Design review of a nanobody against acylphosphatase

The target is acylphosphatase, a small enzyme that splits acyl phosphates, and the binder is a nanobody of 121 residues. Structures and outcomes alike are computed: every statement about binding here comes from a prediction model, and none from a laboratory test.

Target sequence: MNDTKAVNALISGKVQGVWYRAWTVDEARKRGLAGWVRNRKDGTVEAVFAGPAEQVDDMVQACHQGPPLAKVAGVAVTPASSPHGESFEQRSTY

Starting nanobody sequence: QVQLQESGGGLVQAGGSLRLSCAASGRTSAINSMGWFRQAPGTEREFVAAIGVSDGITYYADSVKGRFTISIDKAKNTVYLQMNSLKPEDTAVYYCAAQALNESGLWSDYWGQGTQVTVSS

The predicted pose of the binder on its target:
Amino acid sequence: MNDTKAVNALISGKVQGVWYRAWTVDEARKRGLAGWVRNRKDGTVEAVFAGPAEQVDDMVQACHQGPPLAKVAGVAVTPASSPHGESFEQRSTY
Amino acid sequence: QVQLQESGGGLVQAGGSLRLSCAASGRTSAINSMGWFRQAPGTEREFVAAIGVSDGITYYADSVKGRFTISIDKAKNTVYLQMNSLKPEDTAVYYCAAQALNESGLWSDYWGQGTQVTVSS
């Protein structure tokens, strides 16, 4: 019930230039999640979400919508190592 | 390059109003969206509001919904943040931000210098 997990989410579509990363930071922090989000040079957004399994799953569900300007085509989820620390941060483009 | 110049900050009593402006110059045709962030001492910079330049779609942080309104004057390449019902917790340096394609075709963030907003109780 109170299991934790960490996932990597790779988000595709019209997801850069639309404040997706800012939206992600806000929504992850509301859920008490640790991790990070960044743009990738291939046009995708990559995030790691770590925390209570139910909150991680809810965050991934929210990523299918994103902020109002986004048009998400897909969210590919894989297991990830838990990030160091308890904060959620935006990182520079990879 | 995109340059952003902010104005309109100041000291205001709780319950009061203030309007921030941010004028964009340079490669303004490359800007997709503009917005505002804020940072209080000892905290991370947090998102406040954003607007899409061409479609006018707005997005607000929960903490400011119903109190703040973002708008754009496309002819002047200027965004505004109308801040009503101000609270002491709104005290921060407010930064204008833009997301635009750089010359390499990658999305980059551009930032203004910041303008101080202080809300006294």

Numbering runs sequentially along each chain as shown, so nanobody positions may differ from standard antibody schemes. In the starting model, the nanobody sits over the target loop K14 to W19, with W19 at the center. From CDR1, N32 and S33 hydrogen-bond to the backbone of the target's G17, and S33 also bonds to W19 and packs against it. From CDR2, A50 rests on W19, I57 on P68 and L69, and Y59 on W23, P67 and P68. CDR3 supplies Q99, whose side chain bonds to the backbone of V18 and W19, along with W107 against Q16 and G17, L106 against K41, A97 against W19, and D109 in a salt bridge with R21. The framework adds F37 against W19 and A22, F47 against A22, and salt bridges from E44 to R29 and D62 to K30. Each variant below is built on the incumbent, the best design so far.

The first variant combines N to S at position 32, I to V at position 57 and Y to D at position 59. By the score it ranks about level with the incumbent, which stays. S32 keeps the bond to the G17 backbone, and V57 still covers P68 and L69. D59 gives up W23 and P67, touching only P68. Elsewhere, the binder's D55 gains a salt bridge with K14 and W107 a hydrogen bond to Q16, which may offset the lost aromatic packing.

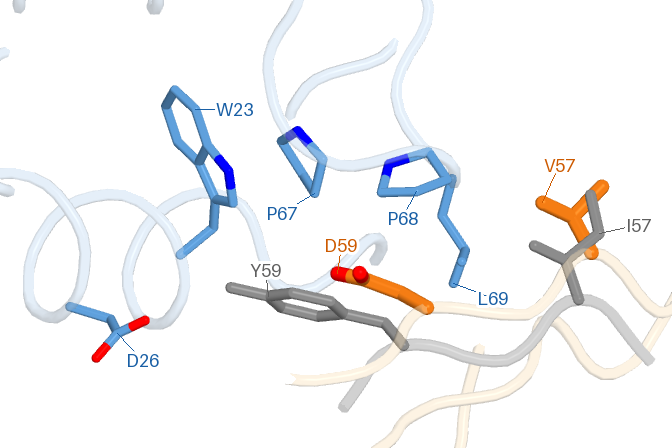
Y to D at position 59 and I to V at position 57, near target residues W23, P67, P68 and L69; the old side chains are gray, the new ones orange and the target's residues blue. In every panel, a dashed line is a polar contact in that particular model; only those that persist from model to model count as bonds in the text.

Another variant keeps N to S at position 32 and Y to D at position 59, and adds S to R at position 104 in CDR3. The predicted effect is again close to nil, and the incumbent stands. R104, like S104 before it, finds no steady partner on the target. D59 again keeps only P68 while D55 pairs with K14, and S33 loses its packing on W19. The new charge pair may again compensate for lost packing.

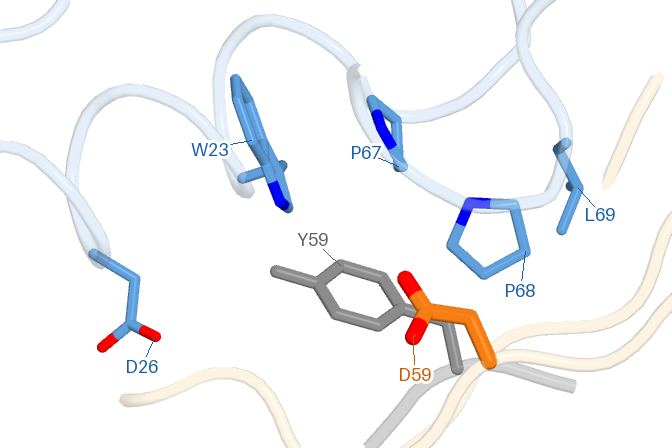
Y to D at position 59, beside target residues W23, P67 and P68.

The following variant carries I to V at position 57 and W to F at position 107. It is far superior by the score and becomes the incumbent, so V57 and F107 are carried forward. V57 covers the same P68 and L69 as isoleucine did, and F107 lies on the same Q16 and G17 as tryptophan did. The contacts therefore don't explain the size of the gain. A smaller aromatic ring may simply fit better beside G17, but the two substitutions were not separated.

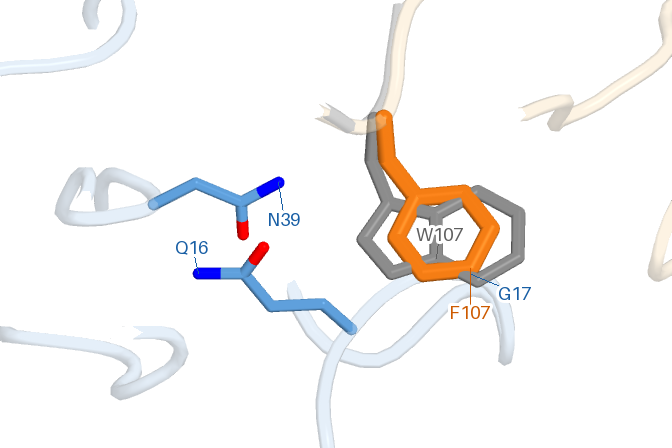
W to F at position 107, against target residues Q16 and G17.

Next come A to N at position 50, T to M at position 58 and Q to I at position 99. This variant is expected to be a far weaker binder, and the incumbent stays. The model gives no placement it trusts, so the new contacts can't be read. In the incumbent, A50 and Q99 both lie on W19, Q99 also bonds to the loop backbone, and T58 only grazes P68 and L69. Isoleucine's side chain cannot hydrogen-bond, which may be part of the loss.

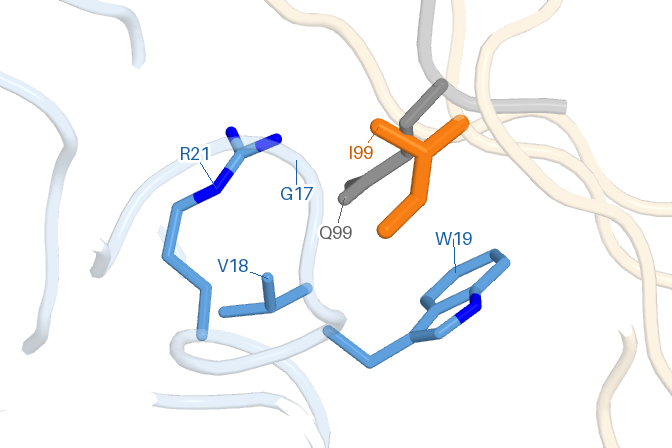
Q to I at position 99, facing target residues G17, V18 and W19.

Two neighbors in CDR2 change together: I to L at position 51 and G to A at position 52. The variant ranks far lower than the incumbent and is not kept. L51 makes the same slight contact with L69 as isoleucine did, while A52 now packs on L69, where glycine only brushed it. An added contact with so poor a result suggests that even a methyl group may be unwelcome at position 52, though the contacts don't prove it.

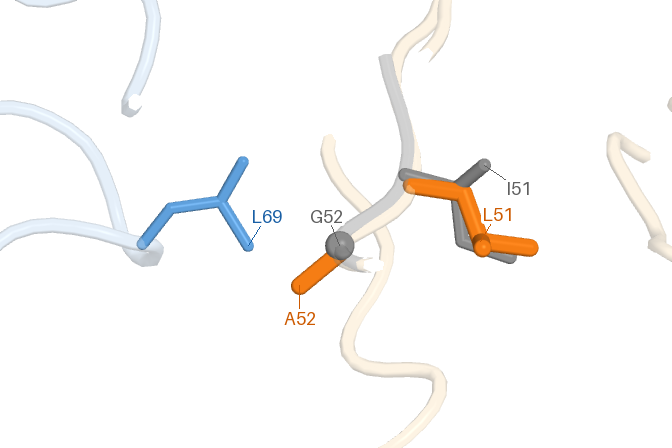
G to A at position 52 and I to L at position 51, beside target residue L69.

The next set is I to Y at position 51, T to D at position 58 and D to Y at position 109. It is expected to hurt binding badly, and the incumbent is unchanged. No reliable pose emerges. Before the change, I51 and T58 sit at the edge of the P68 and L69 patch, and D109 pairs with R21. Tyrosine is neutral and cannot replace that charge, a plausible contributor to the loss.

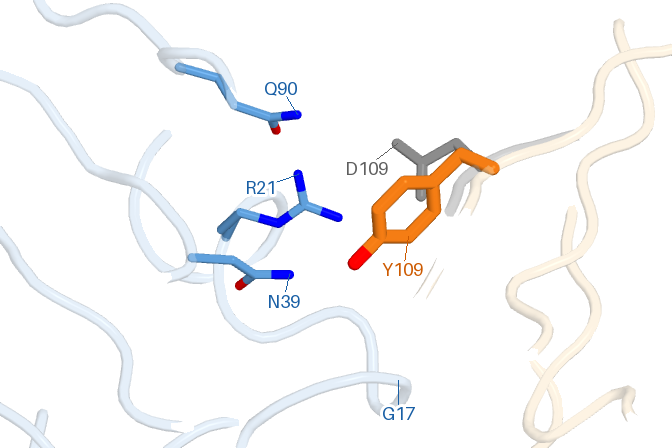
D to Y at position 109, laid onto the earlier design's pose, near target residues G17 and R21.

N to H at position 32 is then paired with A to Y at position 98 in CDR3. The variant is far inferior by the score, and the incumbent remains. H32 loses the hydrogen bond to the G17 backbone and only grazes that residue. Y98 touches W19 no more than alanine did, and E44 now packs on R29. The missing polar contact at G17 may matter, though the larger side chain at position 98 could equally be at fault.

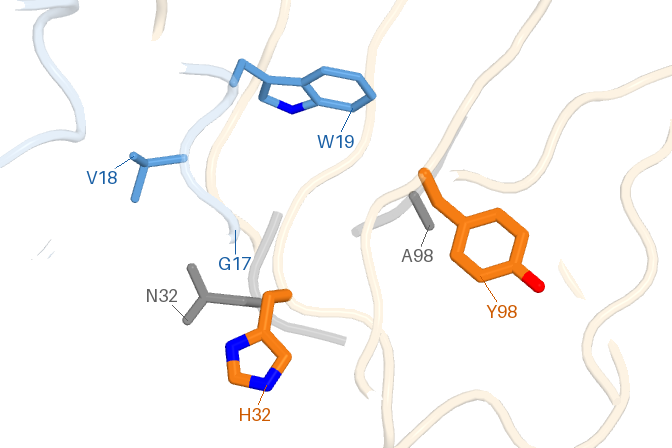
N to H at position 32 and A to Y at position 98, around target residues G17, V18 and W19.

G to D at position 35, at the end of CDR1, joins L to V at position 106. The predicted effect is strongly negative, and neither substitution is adopted. The pose is too uncertain to interpret. In the incumbent, G35 lies close to W19 with little contact, and L106 packs on K41. Placing a charged side chain near the apolar face of W19 is a likely cost.

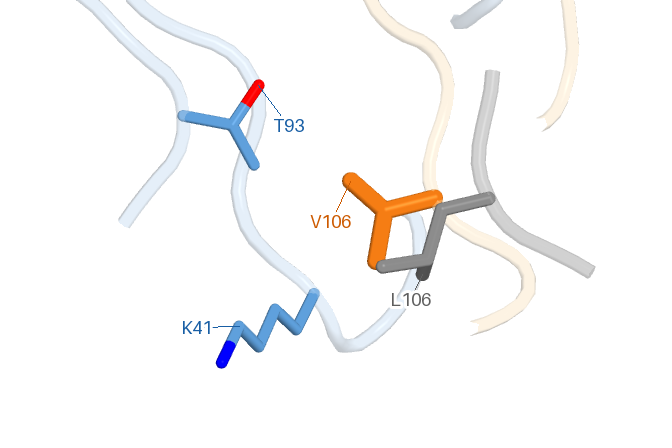
L to V at position 106, near target residues K41 and T93.

In the next variant, N to T at position 32 accompanies F to Q at position 107. It ranks far below the incumbent, which is retained. T32 still bonds to the G17 backbone, and Q107 still reaches Q16 and G17, so the contact pattern hardly changes. What is lost is the aromatic ring at position 107, and glutamine's polar chain may be a poor substitute.

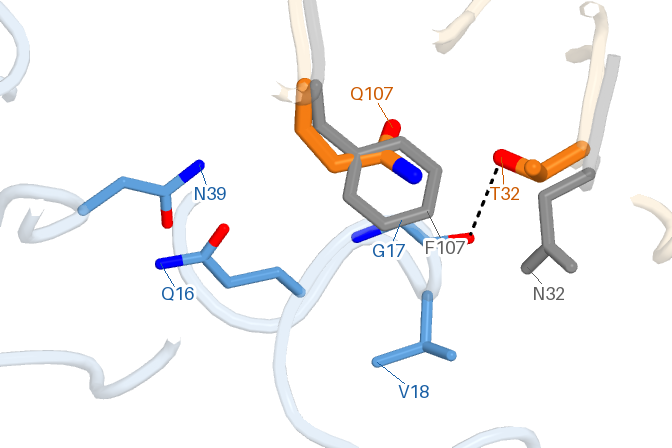
F to Q at position 107 and N to T at position 32, against target residues Q16, G17 and V18.

G to Y at position 52, Y to F at position 59 and A to Q at position 98 arrive together. The combination is expected to be a much weaker binder and is set aside. Y52 gains a hydrogen bond to the V18 backbone and packs on V18, W19 and L69. Meanwhile V57 loses P68 and L69, Q99 loses its bond to V18, and F59 keeps P67 and P68 but not W23. Q98 still only skims W19. The bulk at position 52 may displace its neighbors.

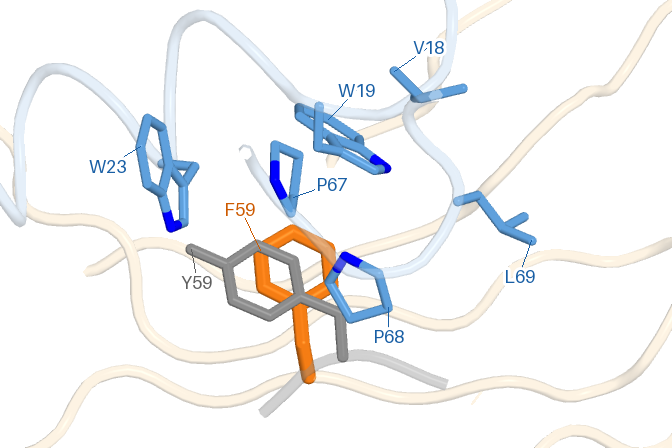
Y to F at position 59, over target residues W23, P67 and P68.

The variant with M to V at position 34, G to W at position 52 and V to M at position 57 follows. By the score it is far inferior, so the incumbent holds. W52 bonds to the G17 backbone and packs on V18, W19 and L69, but S33 and Q99 lose hydrogen bonds to the loop, and M57 keeps L69 without P68. V34 brushes W19 much as methionine did. Here too, a large side chain at position 52 seems to gain contacts at its neighbors' expense.

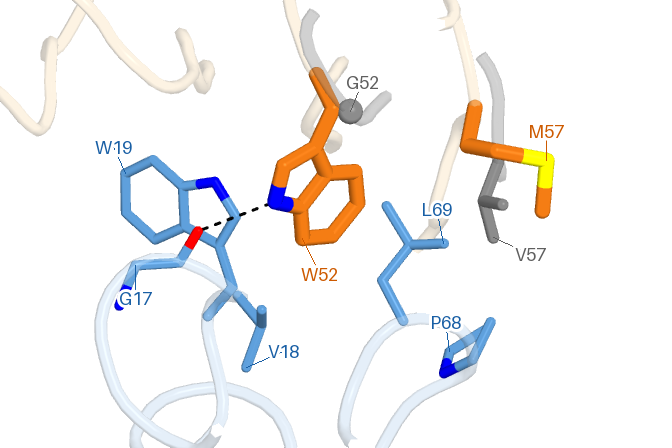
G to W at position 52 and V to M at position 57, near target residues G17, V18, W19, P68 and L69.

G to D at position 35 returns, now with Y to W at position 59 and F to L at position 107. Binding is predicted to suffer heavily, and the incumbent stays. The model is unsure where the nanobody sits. In the incumbent, Y59 covers W23, P67 and P68, and F107 covers Q16 and G17. Leucine is apolar but not aromatic, so its loss of the ring may contribute, as may the charge at position 35.

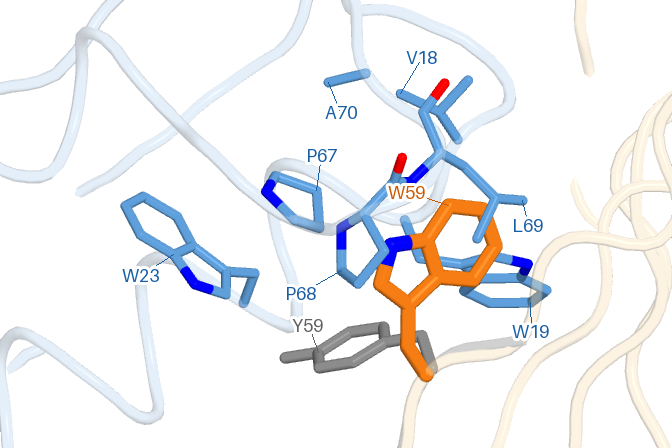
Y to W at position 59, laid onto the earlier design's pose, near target residues W19, W23, P67 and P68.

Three larger side chains enter at once: G to M at position 52, T to F at position 58 and A to F at position 97. The variant ranks far lower, leaving the incumbent in place. Its pose is not trustworthy. Before the change, G52 and T58 make only light contact around L69, and A97 packs on W19. The added bulk probably crowds a closely fitted surface, but which position suffers most is unknown.

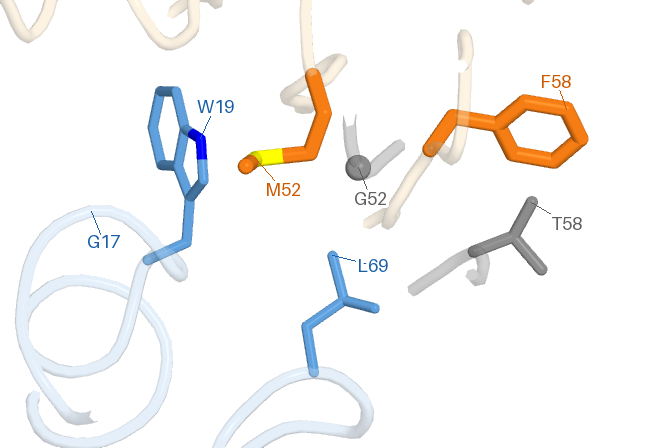
G to M at position 52 and T to F at position 58, around target residues W19 and L69.

The next trio is I to Y at position 51, Y to W at position 59 and L to F at position 106. It is inferior by the score, by a plain rather than a large margin, and is not adopted. W59 keeps W23, P67 and P68 and adds W19, F106 stays on K41, and Y51 barely reaches L69. The framework's F47 loses A22. That small apolar loss hardly accounts for the result, so the contacts leave it largely unexplained.

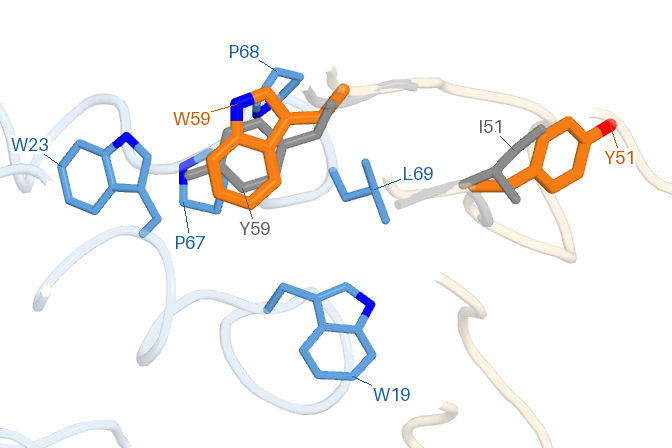
Y to W at position 59 and I to Y at position 51, among target residues W19, W23, P67, P68 and L69.

Next, A to S at position 30, S to Y at position 33 and F to Y at position 107 are combined. The variant is superior by the score, by a plain margin, and becomes the incumbent with all three substitutions. The pose shifts. Y33 gives up serine's bonds to G17 and W19 but bonds to K14 and packs on W19 and L69. Y107 stays on Q16 and G17, and its backbone bonds to R21. S30 has no steady contact. There are costs: N32 loses its G17 bond, F47 loses A22, and E44 trades its salt bridge with R29 for packing on K30 and an unfavorable closeness to D26, on which R45 now packs. Tyrosine's mix of ring and hydroxyl may suit this loop, but no single substitution can be credited.

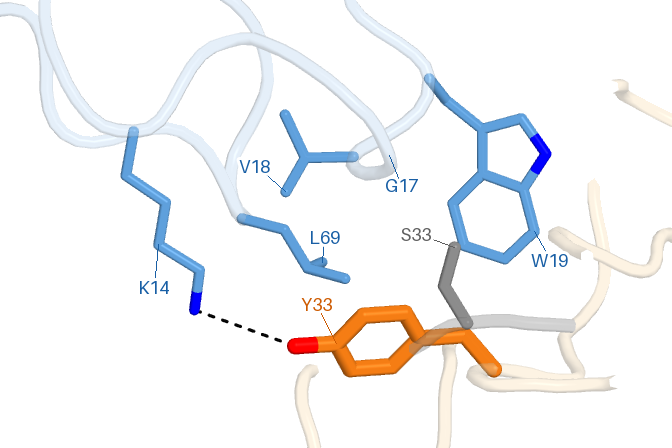
S to Y at position 33, facing target residues K14, W19 and L69.

On this new incumbent, M to V at position 34, A to M at position 98 and Y to Q at position 107 are tried together. The result is expected to bind far less well, and the incumbent stands. Q107 keeps the backbone bond to R21 but loses the packing on Q16 and G17. V34 and M98 touch W19 as lightly as their predecessors. Loss of the aromatic side chain is the clearest change and a reasonable suspect.

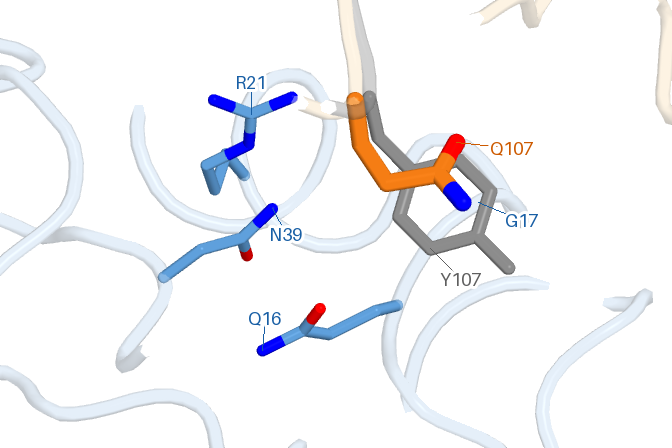
Y to Q at position 107, near target residues Q16, G17 and R21.

L to F at position 106 then comes with D to N at position 109. The predicted effect is strongly negative, and the incumbent is kept. No dependable pose results. In the shifted incumbent, L106 packs on T93 and D109 on W19. Asparagine is close to aspartate in size but carries no charge, which may matter, although D109 holds no salt bridge here and the contacts don't settle the question.

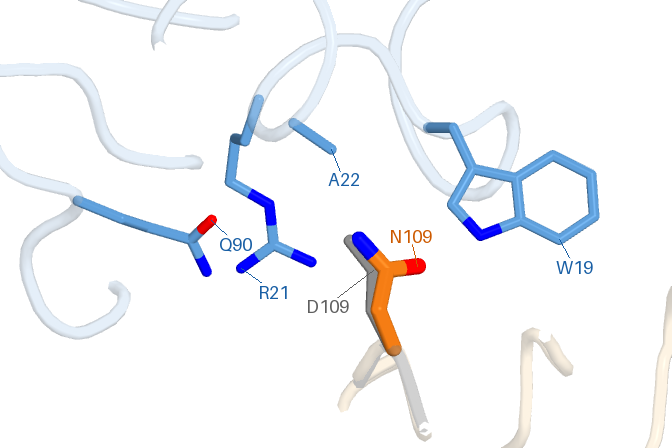
D to N at position 109, laid onto the earlier design's pose, near target residues W19, R21 and A22.

The best design overall is therefore the starting nanobody with S30, Y33, V57 and Y107, and it ranks far higher than the start by the score. Its predicted interface is confident, and it adds a salt bridge between R45 and the target's D26.

Final nanobody sequence: QVQLQESGGGLVQAGGSLRLSCAASGRTSSINYMGWFRQAPGTEREFVAAIGVSDGVTYYADSVKGRFTISIDKAKNTVYLQMNSLKPEDTAVYYCAAQALNESGLYSDYWGQGTQVTVSS

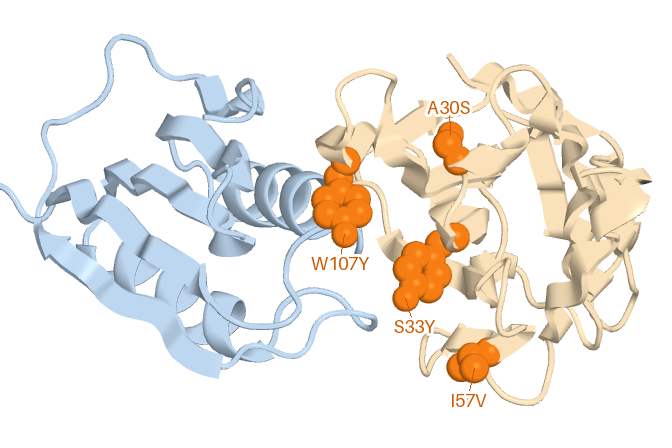
The whole final complex, with the target in pale blue, the binder in pale orange and the side chains that differ from the start as orange spheres.

What the predictions favor is a surface built around the target's W19, with F37, A50, A97, Q99, D109, W111 and Y33 of the binder all resting on it. Position 107 most consistently asks for an aromatic side chain over Q16 and G17: phenylalanine and tyrosine appear in the designs that advanced, while glutamine (twice) and leucine appear only in poor ones, always with other changes. At position 33, tyrosine looks promising because it reaches K14, W19 and L69, though it was never tested alone. Position 52 is best left as glycine, since alanine, tyrosine, tryptophan and methionine all came with large predicted losses, even when they added contacts. Small residues also look prudent at positions 97 and 98, and a charge at position 35 is best avoided. Position 99 suits glutamine, which can both pack and hydrogen-bond, and position 109 suits aspartate, since neither tyrosine nor asparagine did well in company. Leucine is the safer choice at position 106. Position 57 accepts valine, and position 59 seems tolerant, as aspartate there left the ranking about level. One weakness remains to be addressed: E44 lies close to the target's D26, where like charges should repel, and a neutral or positive side chain there is a reasonable but untested idea.